The target is a bacterial ABM domain-containing protein: MPVTLINVFSVPHTKEAEFVQWWQEVKEHITKQEGFISGKFHTSIKPDSKFNYINVALWENEEVYWKAYEKSVTPMKAKLGELGVEMTPALYHVAFEY

The starting binder is a nanobody of 122 residues: QVQLQESGGGLVQPGGSLRLSCAASGFTDITKYESWVRQAPGEGREWVSSIYAVGGTTYYADSVKGRFTIARDNVKNTLYLLMDSLKSDDTAVYYCAKIAIVVDTNELIVYWGQGTQVTVSS

Predicted starting complex, target first:
């Protein structure tokens, strides 16, 4: 059963350019991993949003997502620490469609 | 395509002033955020100032607050950094950066300039 990844980021306004560049590097790798279906990466309209970047993606199942995370995200996490970025990924099922 | 080109750097004495410019060309993108970042010899990059397109909100590093002003000319598609009361510690290569939304794809893209040298010396 497919799962929805929602990953929320709190990115310091001092490091937004570096963060977007980081995402472009991660995106190039993670979208090639087994089980990736689709995704949309969002940026806040206003600068004062608590989570100014949000990734929403569809994966075939939980196991393939975490395998892809370990291959594509984990090696690049040190850079996020340098940027002061907080990241909170979690997996969800669709509860209602409308 | 968008290209960024900084200009206005140079050699100045302490207490002097400079205005840096960052001109964008090849425009099809919607600007979200622009910033100035500097790098002194042997040091990492240091954020200097940012401006957001929505609301025009500006931010400054403590080290430059009250001395530097970031501004944007939307007609010329040009970002400025007005630098007053320059100190030797301000010596660095200054880079502009832009986060934009590419109209055709709705994707974010980051552009970096090539940098302009500012040297504050007696």
């Amino acid at each position: 059963m497919p799962v929805t990844l929602i990953n929320v980021f709190s990115v310091p306004h001092t490091k937004e350019a570096e963060f977007v560049q980081w995402w472009q590097e991660v995106k190039e790798h993670i979208t090639k991993q087994e089980g990736f279906i689709s995704g949309k990466f969002h940026t806040s309209i206003k600068p004062d949003s608590k989570f100014n970047y949000i990734n929403v993606a569809l994966w075939e199942n939980e196991e393939v997502y975490w395998k892809a995370y370990e291959k594509s995200v984990t090696p690049m996490k040190a850079k996020l620490g340098e940027l002061g970025v907080e990241m909170t990924p979690a997996l969800y099922h669709v509860a209602f469609e409308y | 395509q968008v290209q960024l080109q900084e200009s206005g750097g140079g050699l100045v004495q302490p207490g002097g002033s400079l205005r840096l410019s960052c001109a964008a060309s090849g425009f099809t993108d919607i600007t979200k955020y622009e910033s100035w970042v500097r790098q002194a010899p042997g040091e990492g990059r240091e954020w200097v100032s940012s401006i957001y397109a929505v609301g025009g909100t500006t931010y400054y590093a403590d080290s430059v607050k009250g001395r530097f002003t970031i501004a944007r000319d939307n007609v010329k598609n040009t970002l400025y950094l007005l630098m007053d009361s320059l100190k030797s510690d301000d010596t660095a290569v200054y880079y502009c950066a832009k986060i934009a939304i590419v109209v055709d794809t709705n994707e974010l893209i980051v552009y970096w300039g090539q940098g302009t040298q500012v040297t504050v010396s007696s």

Residues are numbered sequentially along each chain, not by an antibody scheme. The site on the target combines a helical face (E16, A17, V20, Q21, Q24, K27), strand residues T43, N52 and Y53, and loop stretches at H13–T14 and S44–P47. The nanobody meets it with all three CDR loops and the framework residues W47 and W112.

All structures here are computational predictions, and every outcome is scored at the modelled interface rather than measured. Each mutant is built on, and compared with, the best design so far: the incumbent.

The first mutant combines K32L in CDR1 with Y52F in CDR2 and is a far poorer predicted binder. In the starting design, K32 forms a salt bridge with target E16 and hydrogen-bonds to T43 and the S44 backbone. Binder Y52 also hydrogen-bonds to E16, while lying against H13, E16 and P47. The mutant cannot be placed reliably on the target, plausibly because both mutations strip away polar groups that hold E16.

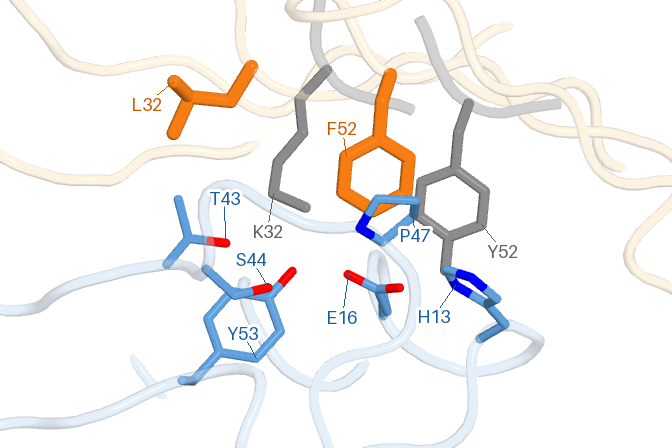
K32L and Y52F near target H13, E16, T43, S44 and P47, with old side chains in gray, new ones in orange and target residues in blue. Each close-up shows one of several predicted models, with close polar atoms joined by dashes; some don't hold up in repeat predictions, and the text doesn't count them.

Y33Q, in CDR1, is predicted to improve binding and gives the new incumbent. Glutamine keeps the tyrosine's hydrogen bond to the backbone of target H13 but gives up its packing against E16. Elsewhere, binder I99 loses target V20, and binder W112 loses E18 and Q21. These losses do not explain the gain, though they suggest the aromatic ring is dispensable.

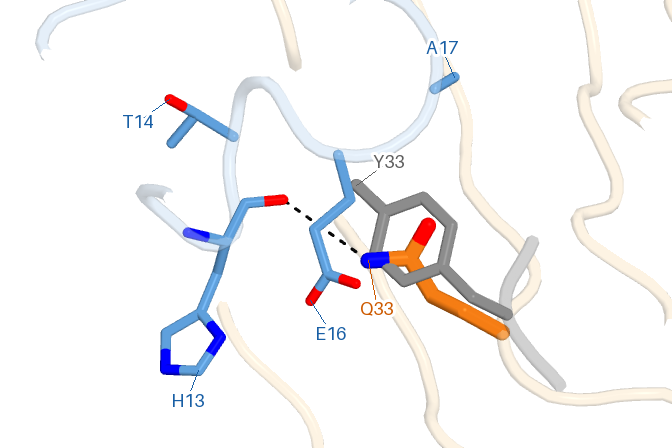
Y33Q beside target H13, T14, E16 and A17.

Mutating CDR3 with L108M and I109H yields a better predicted binder, and both mutations carry forward. Like the leucine, M108 rests against target V20 and T43 and makes a backbone hydrogen bond to Q24, but it also reaches target Y53. Position 109 only grazes Q24, before and after. Methionine's longer, flexible chain may fit this patch better, although the pair cannot be separated.

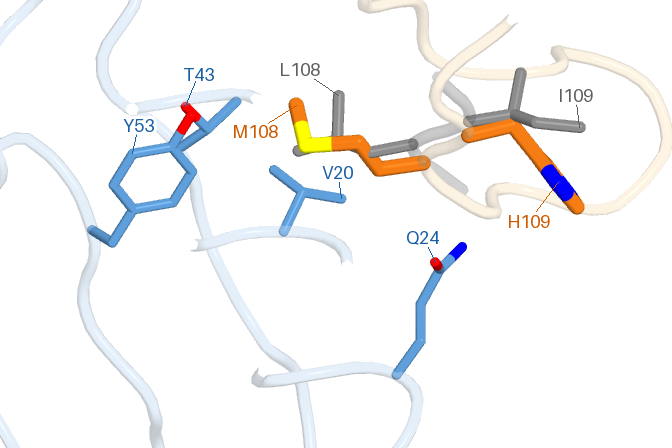
L108M and I109H with target V20, Q24, T43 and Y53.

Q33E with M108L is predicted to impair binding. E33 loses the hydrogen bond to the target's H13 backbone, and L108 no longer reaches Y53, although binder K32 picks up a bond to the S44 backbone. Glutamate resembles glutamine in shape but cannot donate a hydrogen bond, and it brings negative charge near target E16. Either mutation could be responsible.

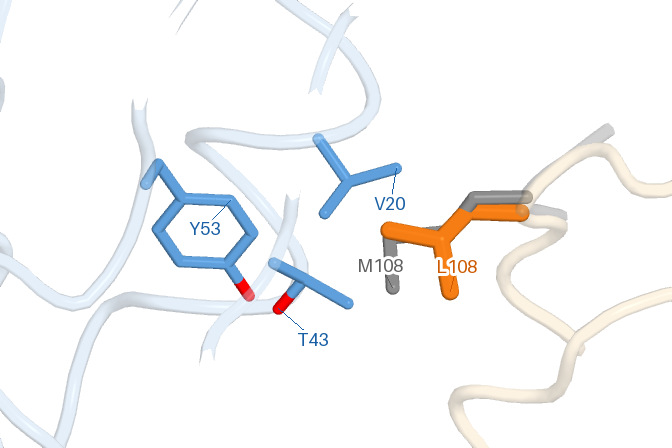
M108L against target V20, T43 and Y53.

A53P in CDR2 and D104S in CDR3 together improve predicted binding and join the incumbent. Neither position has a lasting contact with the target, before or after. However, binder V54 now packs against target K46, and binder K32 trades its packing on T43 for a hydrogen bond to the S44 backbone. The effect looks indirect: proline restricts the backbone and might settle CDR2, but removing the aspartate's charge could matter too.

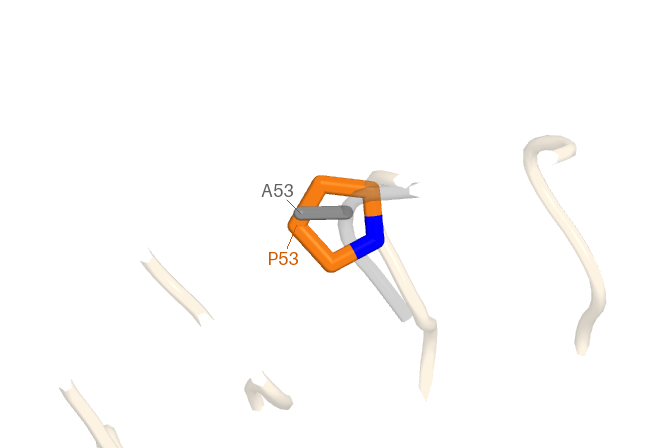
A53P in the binder, with no target residue near enough to draw.

With I101H in CDR3, the nanobody becomes a poorer predicted binder. Isoleucine only brushes target T43, and histidine makes no persistent contact. Binder M108 loses target Y53, while V110 gains Q21. A residue at the margin may therefore matter through how it positions the rest of its loop.

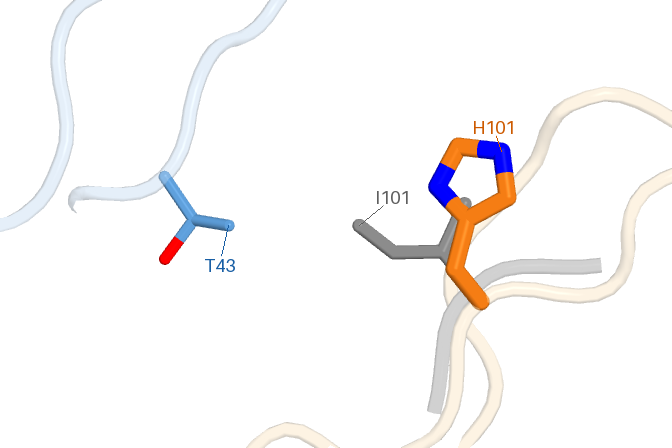
I101H near target T43.

I101P, at the same position, also impairs predicted binding. Proline loses the light touch on target T43, binder M108 comes away from V20 and T43, and V54 from K46, though K32 regains its packing on T43. Both replacements disturb M108, which suggests that the branched, hydrophobic isoleucine helps support CDR3.

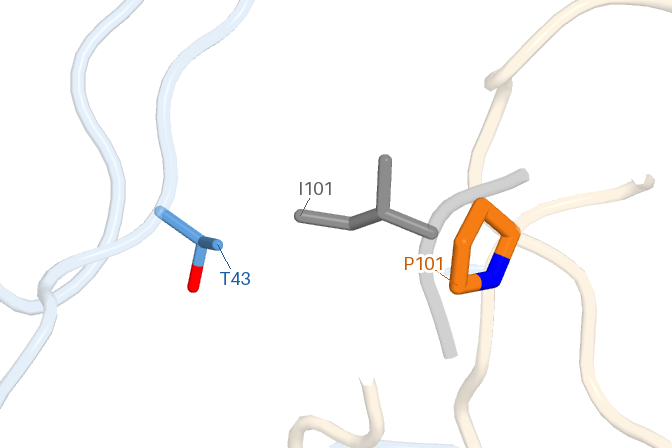
I101P near target T43.

The mutant carrying V54W and V110E is predicted to bind far more poorly. In the incumbent, V54 sits against target I45 and K46, and V110 covers A17 and V20 on the helix. No dependable pose emerges for the mutant, so its contacts are unknown. Tryptophan may be too bulky for the loop, and burying glutamate against nonpolar side chains is usually costly.

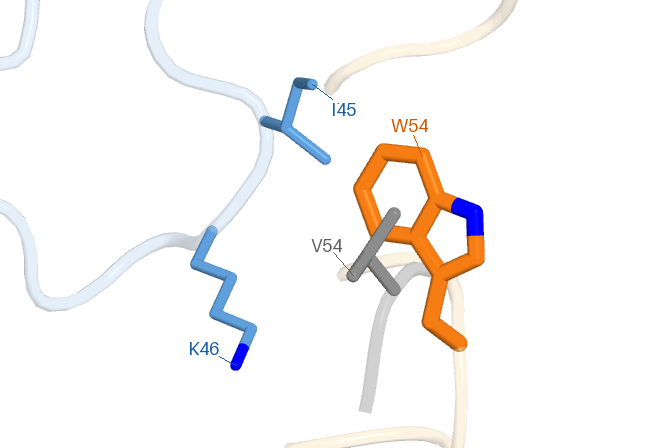
V54W laid onto the incumbent's pose, beside target I45 and K46.

Pairing K32S with E107D sharply impairs predicted binding. In CDR3, D107 preserves the glutamate's salt bridge to target K27. S32, however, merely skims T43, losing the lysine's salt bridge to E16 and its hydrogen bonds to T43 and S44. Binder V54 also loses K46. The contacts point to serine being too short and uncharged, though E107D may contribute.

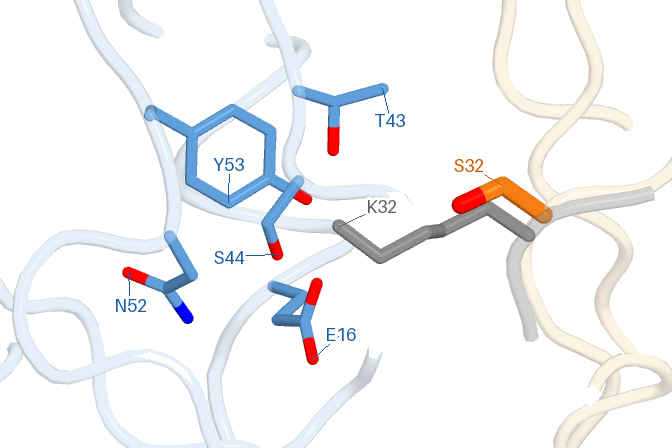
K32S among target E16, T43, S44, N52 and Y53.

Q33K plus M108L makes a poorer predicted binder. K33 keeps the bond to the target's H13 backbone and even adds a salt bridge to E16. But L108 lacks the Y53 contact and the backbone bond to Q24, while binder Y52 slips off H13 and V54 off K46. A new salt bridge does not guarantee a better interface overall.

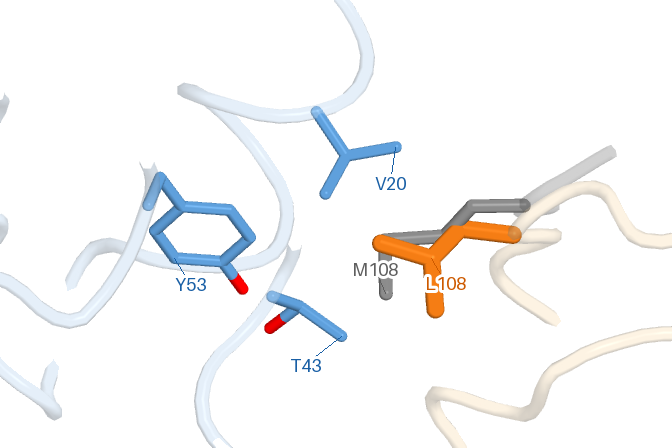
M108L with target V20, T43 and Y53.

Predicted binding falls steeply with E107Y and V110M, both in CDR3. Tyrosine cannot reproduce the salt bridge to target K27, and methionine may crowd the spot where valine fits against A17 and V20. The model finds no convincing placement for this mutant, so both explanations remain inferences.

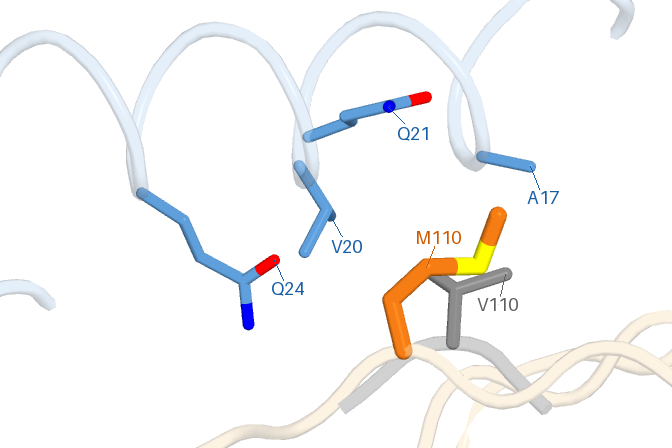
V110M beside target A17, V20, Q21 and Q24.

T31V with V54I leaves predicted binding essentially unchanged, and the incumbent stays. Position 31, in CDR1, has no consistent target contact with either side chain. I54 still packs against target I45, though no longer against K46, so this position appears to tolerate a slightly larger aliphatic residue.

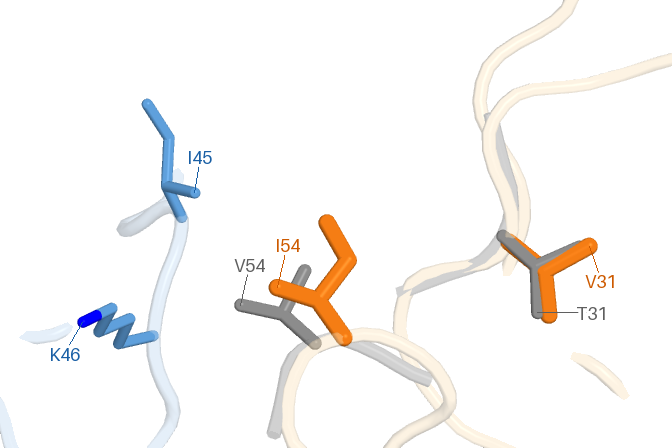
T31V and V54I, with target I45 and K46.

Q33H and T57S together are predicted to impair binding. Histidine only glances off target H13 and E16, without glutamine's hydrogen bond to the backbone. Position 57, in CDR2, keeps its faint contact with target P47. The lost bond is the likelier cause, perhaps because a rigid ring cannot aim its donor as glutamine can.

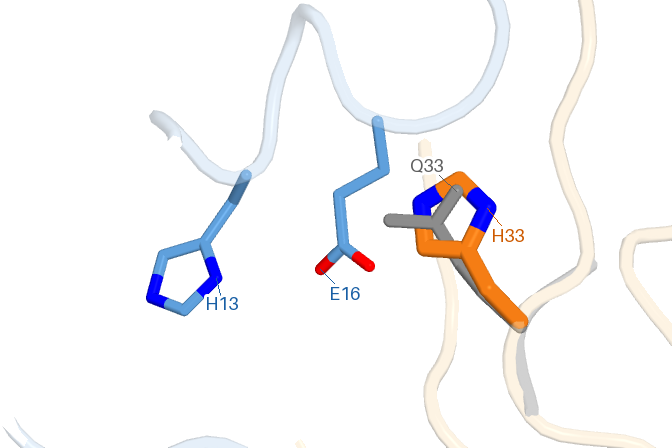
Q33H near target H13 and E16.

K32L on its own gives a far poorer predicted binder. Leucine makes only marginal contact with target T43 and none of the lysine's polar links to E16, T43 and S44. Binder V54 also comes off I45 and K46. This isolates what the earlier pairs suggested: K32 appears to be an anchor, tying the target's helix to the neighbouring strand and loop.

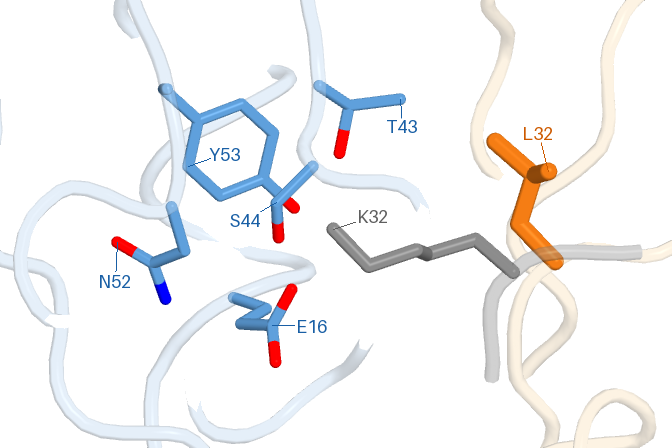
K32L among target E16, T43, S44, N52 and Y53.

Q33R is predicted to impair binding. Arginine retains the hydrogen bond to the target's H13 backbone, but binder Y52 loses H13 and V54 loses K46, just as in the mutant containing Q33K. The bond alone is evidently not enough, and a long, positive side chain here may displace CDR2.

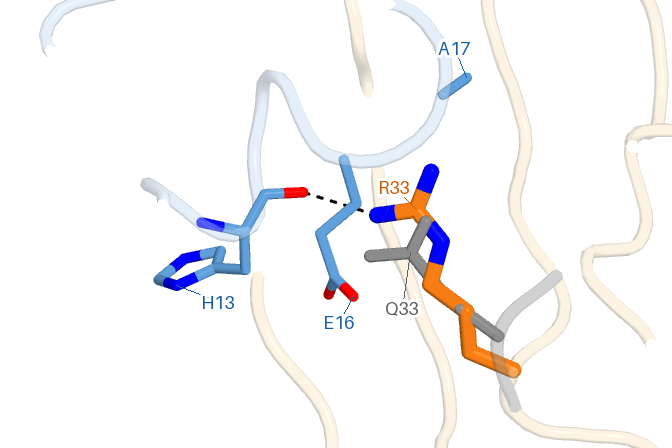
Q33R beside target H13, E16 and A17.

Y52R makes the nanobody a much poorer predicted binder. Arginine forms a salt bridge with target E16 and still touches P47, but the ring's packing against H13 and E16 is gone, as is that of binder V54 against I45 and K46. Complementary charge seems a poor substitute for tyrosine's flat surface and hydroxyl.

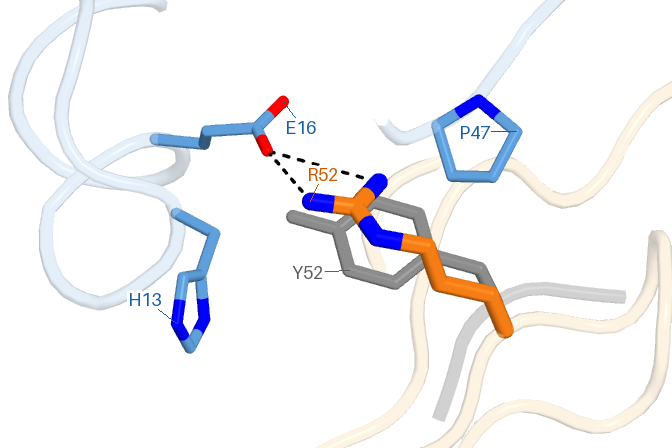
Y52R with target H13, E16 and P47.

Combining E34M in CDR1 with M108L impairs predicted binding. Position 34 has no stable target contact in either form, while L108 again misses target Y53. Every mutant that restores this leucine fares worse, consistent with a preference for methionine, but each also carries another mutation.

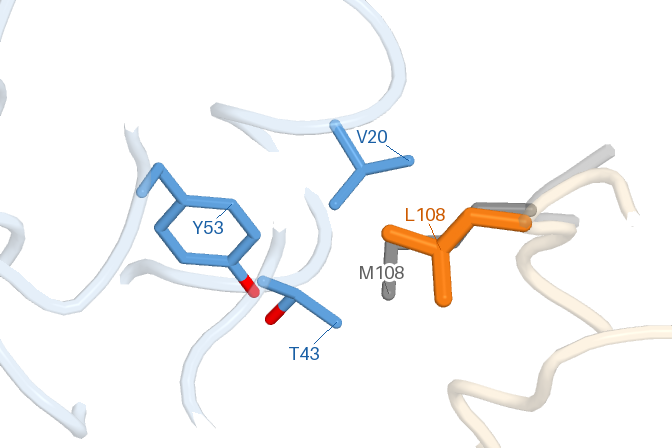
M108L next to target V20, T43 and Y53.

The best design overall carries Y33Q, A53P, D104S, L108M and I109H. It is a far better predicted binder than the start, with a confidently modelled interface.

Its sequence is: QVQLQESGGGLVQPGGSLRLSCAASGFTDITKQESWVRQAPGEGREWVSSIYPVGGTTYYADSVKGRFTIARDNVKNTLYLLMDSLKSDDTAVYYCAKIAIVVSTNEMHVYWGQGTQVTVSS

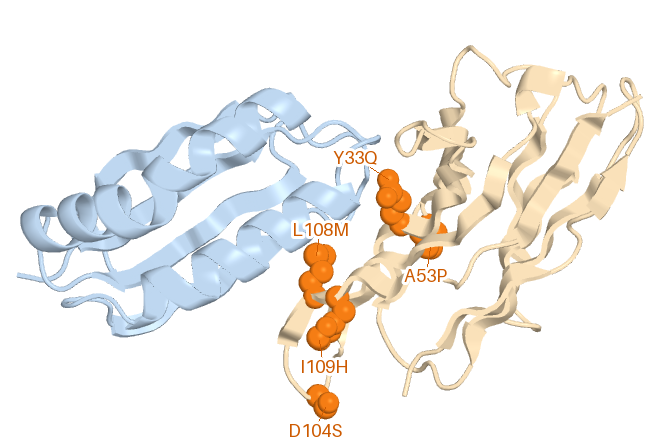
The final complex, with the target in pale blue, the binder in pale orange and side chains that differ from the start as orange spheres.

For this target, the predictions favor a binder built around target E16. Lysine at binder position 32 supplies the reach and charge to pair with it while bonding to T43 and S44. Tyrosine at 52 hydrogen-bonds to E16 and lays its ring against H13 and P47. At 33, neutral glutamine bonded to the H13 backbone fares best of the residues tried.

Along the helix, the favored design has an acid at binder position 107 facing target K27, methionine at 108 spanning V20, T43 and Y53, and a compact valine at 110 over A17 and V20. A modest aliphatic residue at 54 covers target I45. These preferences come from paired mutations and are less certain. Isoleucine at 101 and the P53/S104 pair are also favored, despite little or no direct contact.

The predictions argue against short or nonpolar residues at 32, against trading packing for new salt bridges to E16, and, more tentatively, against great bulk at 54, losing the acid at 107, or adding charge or length at 110.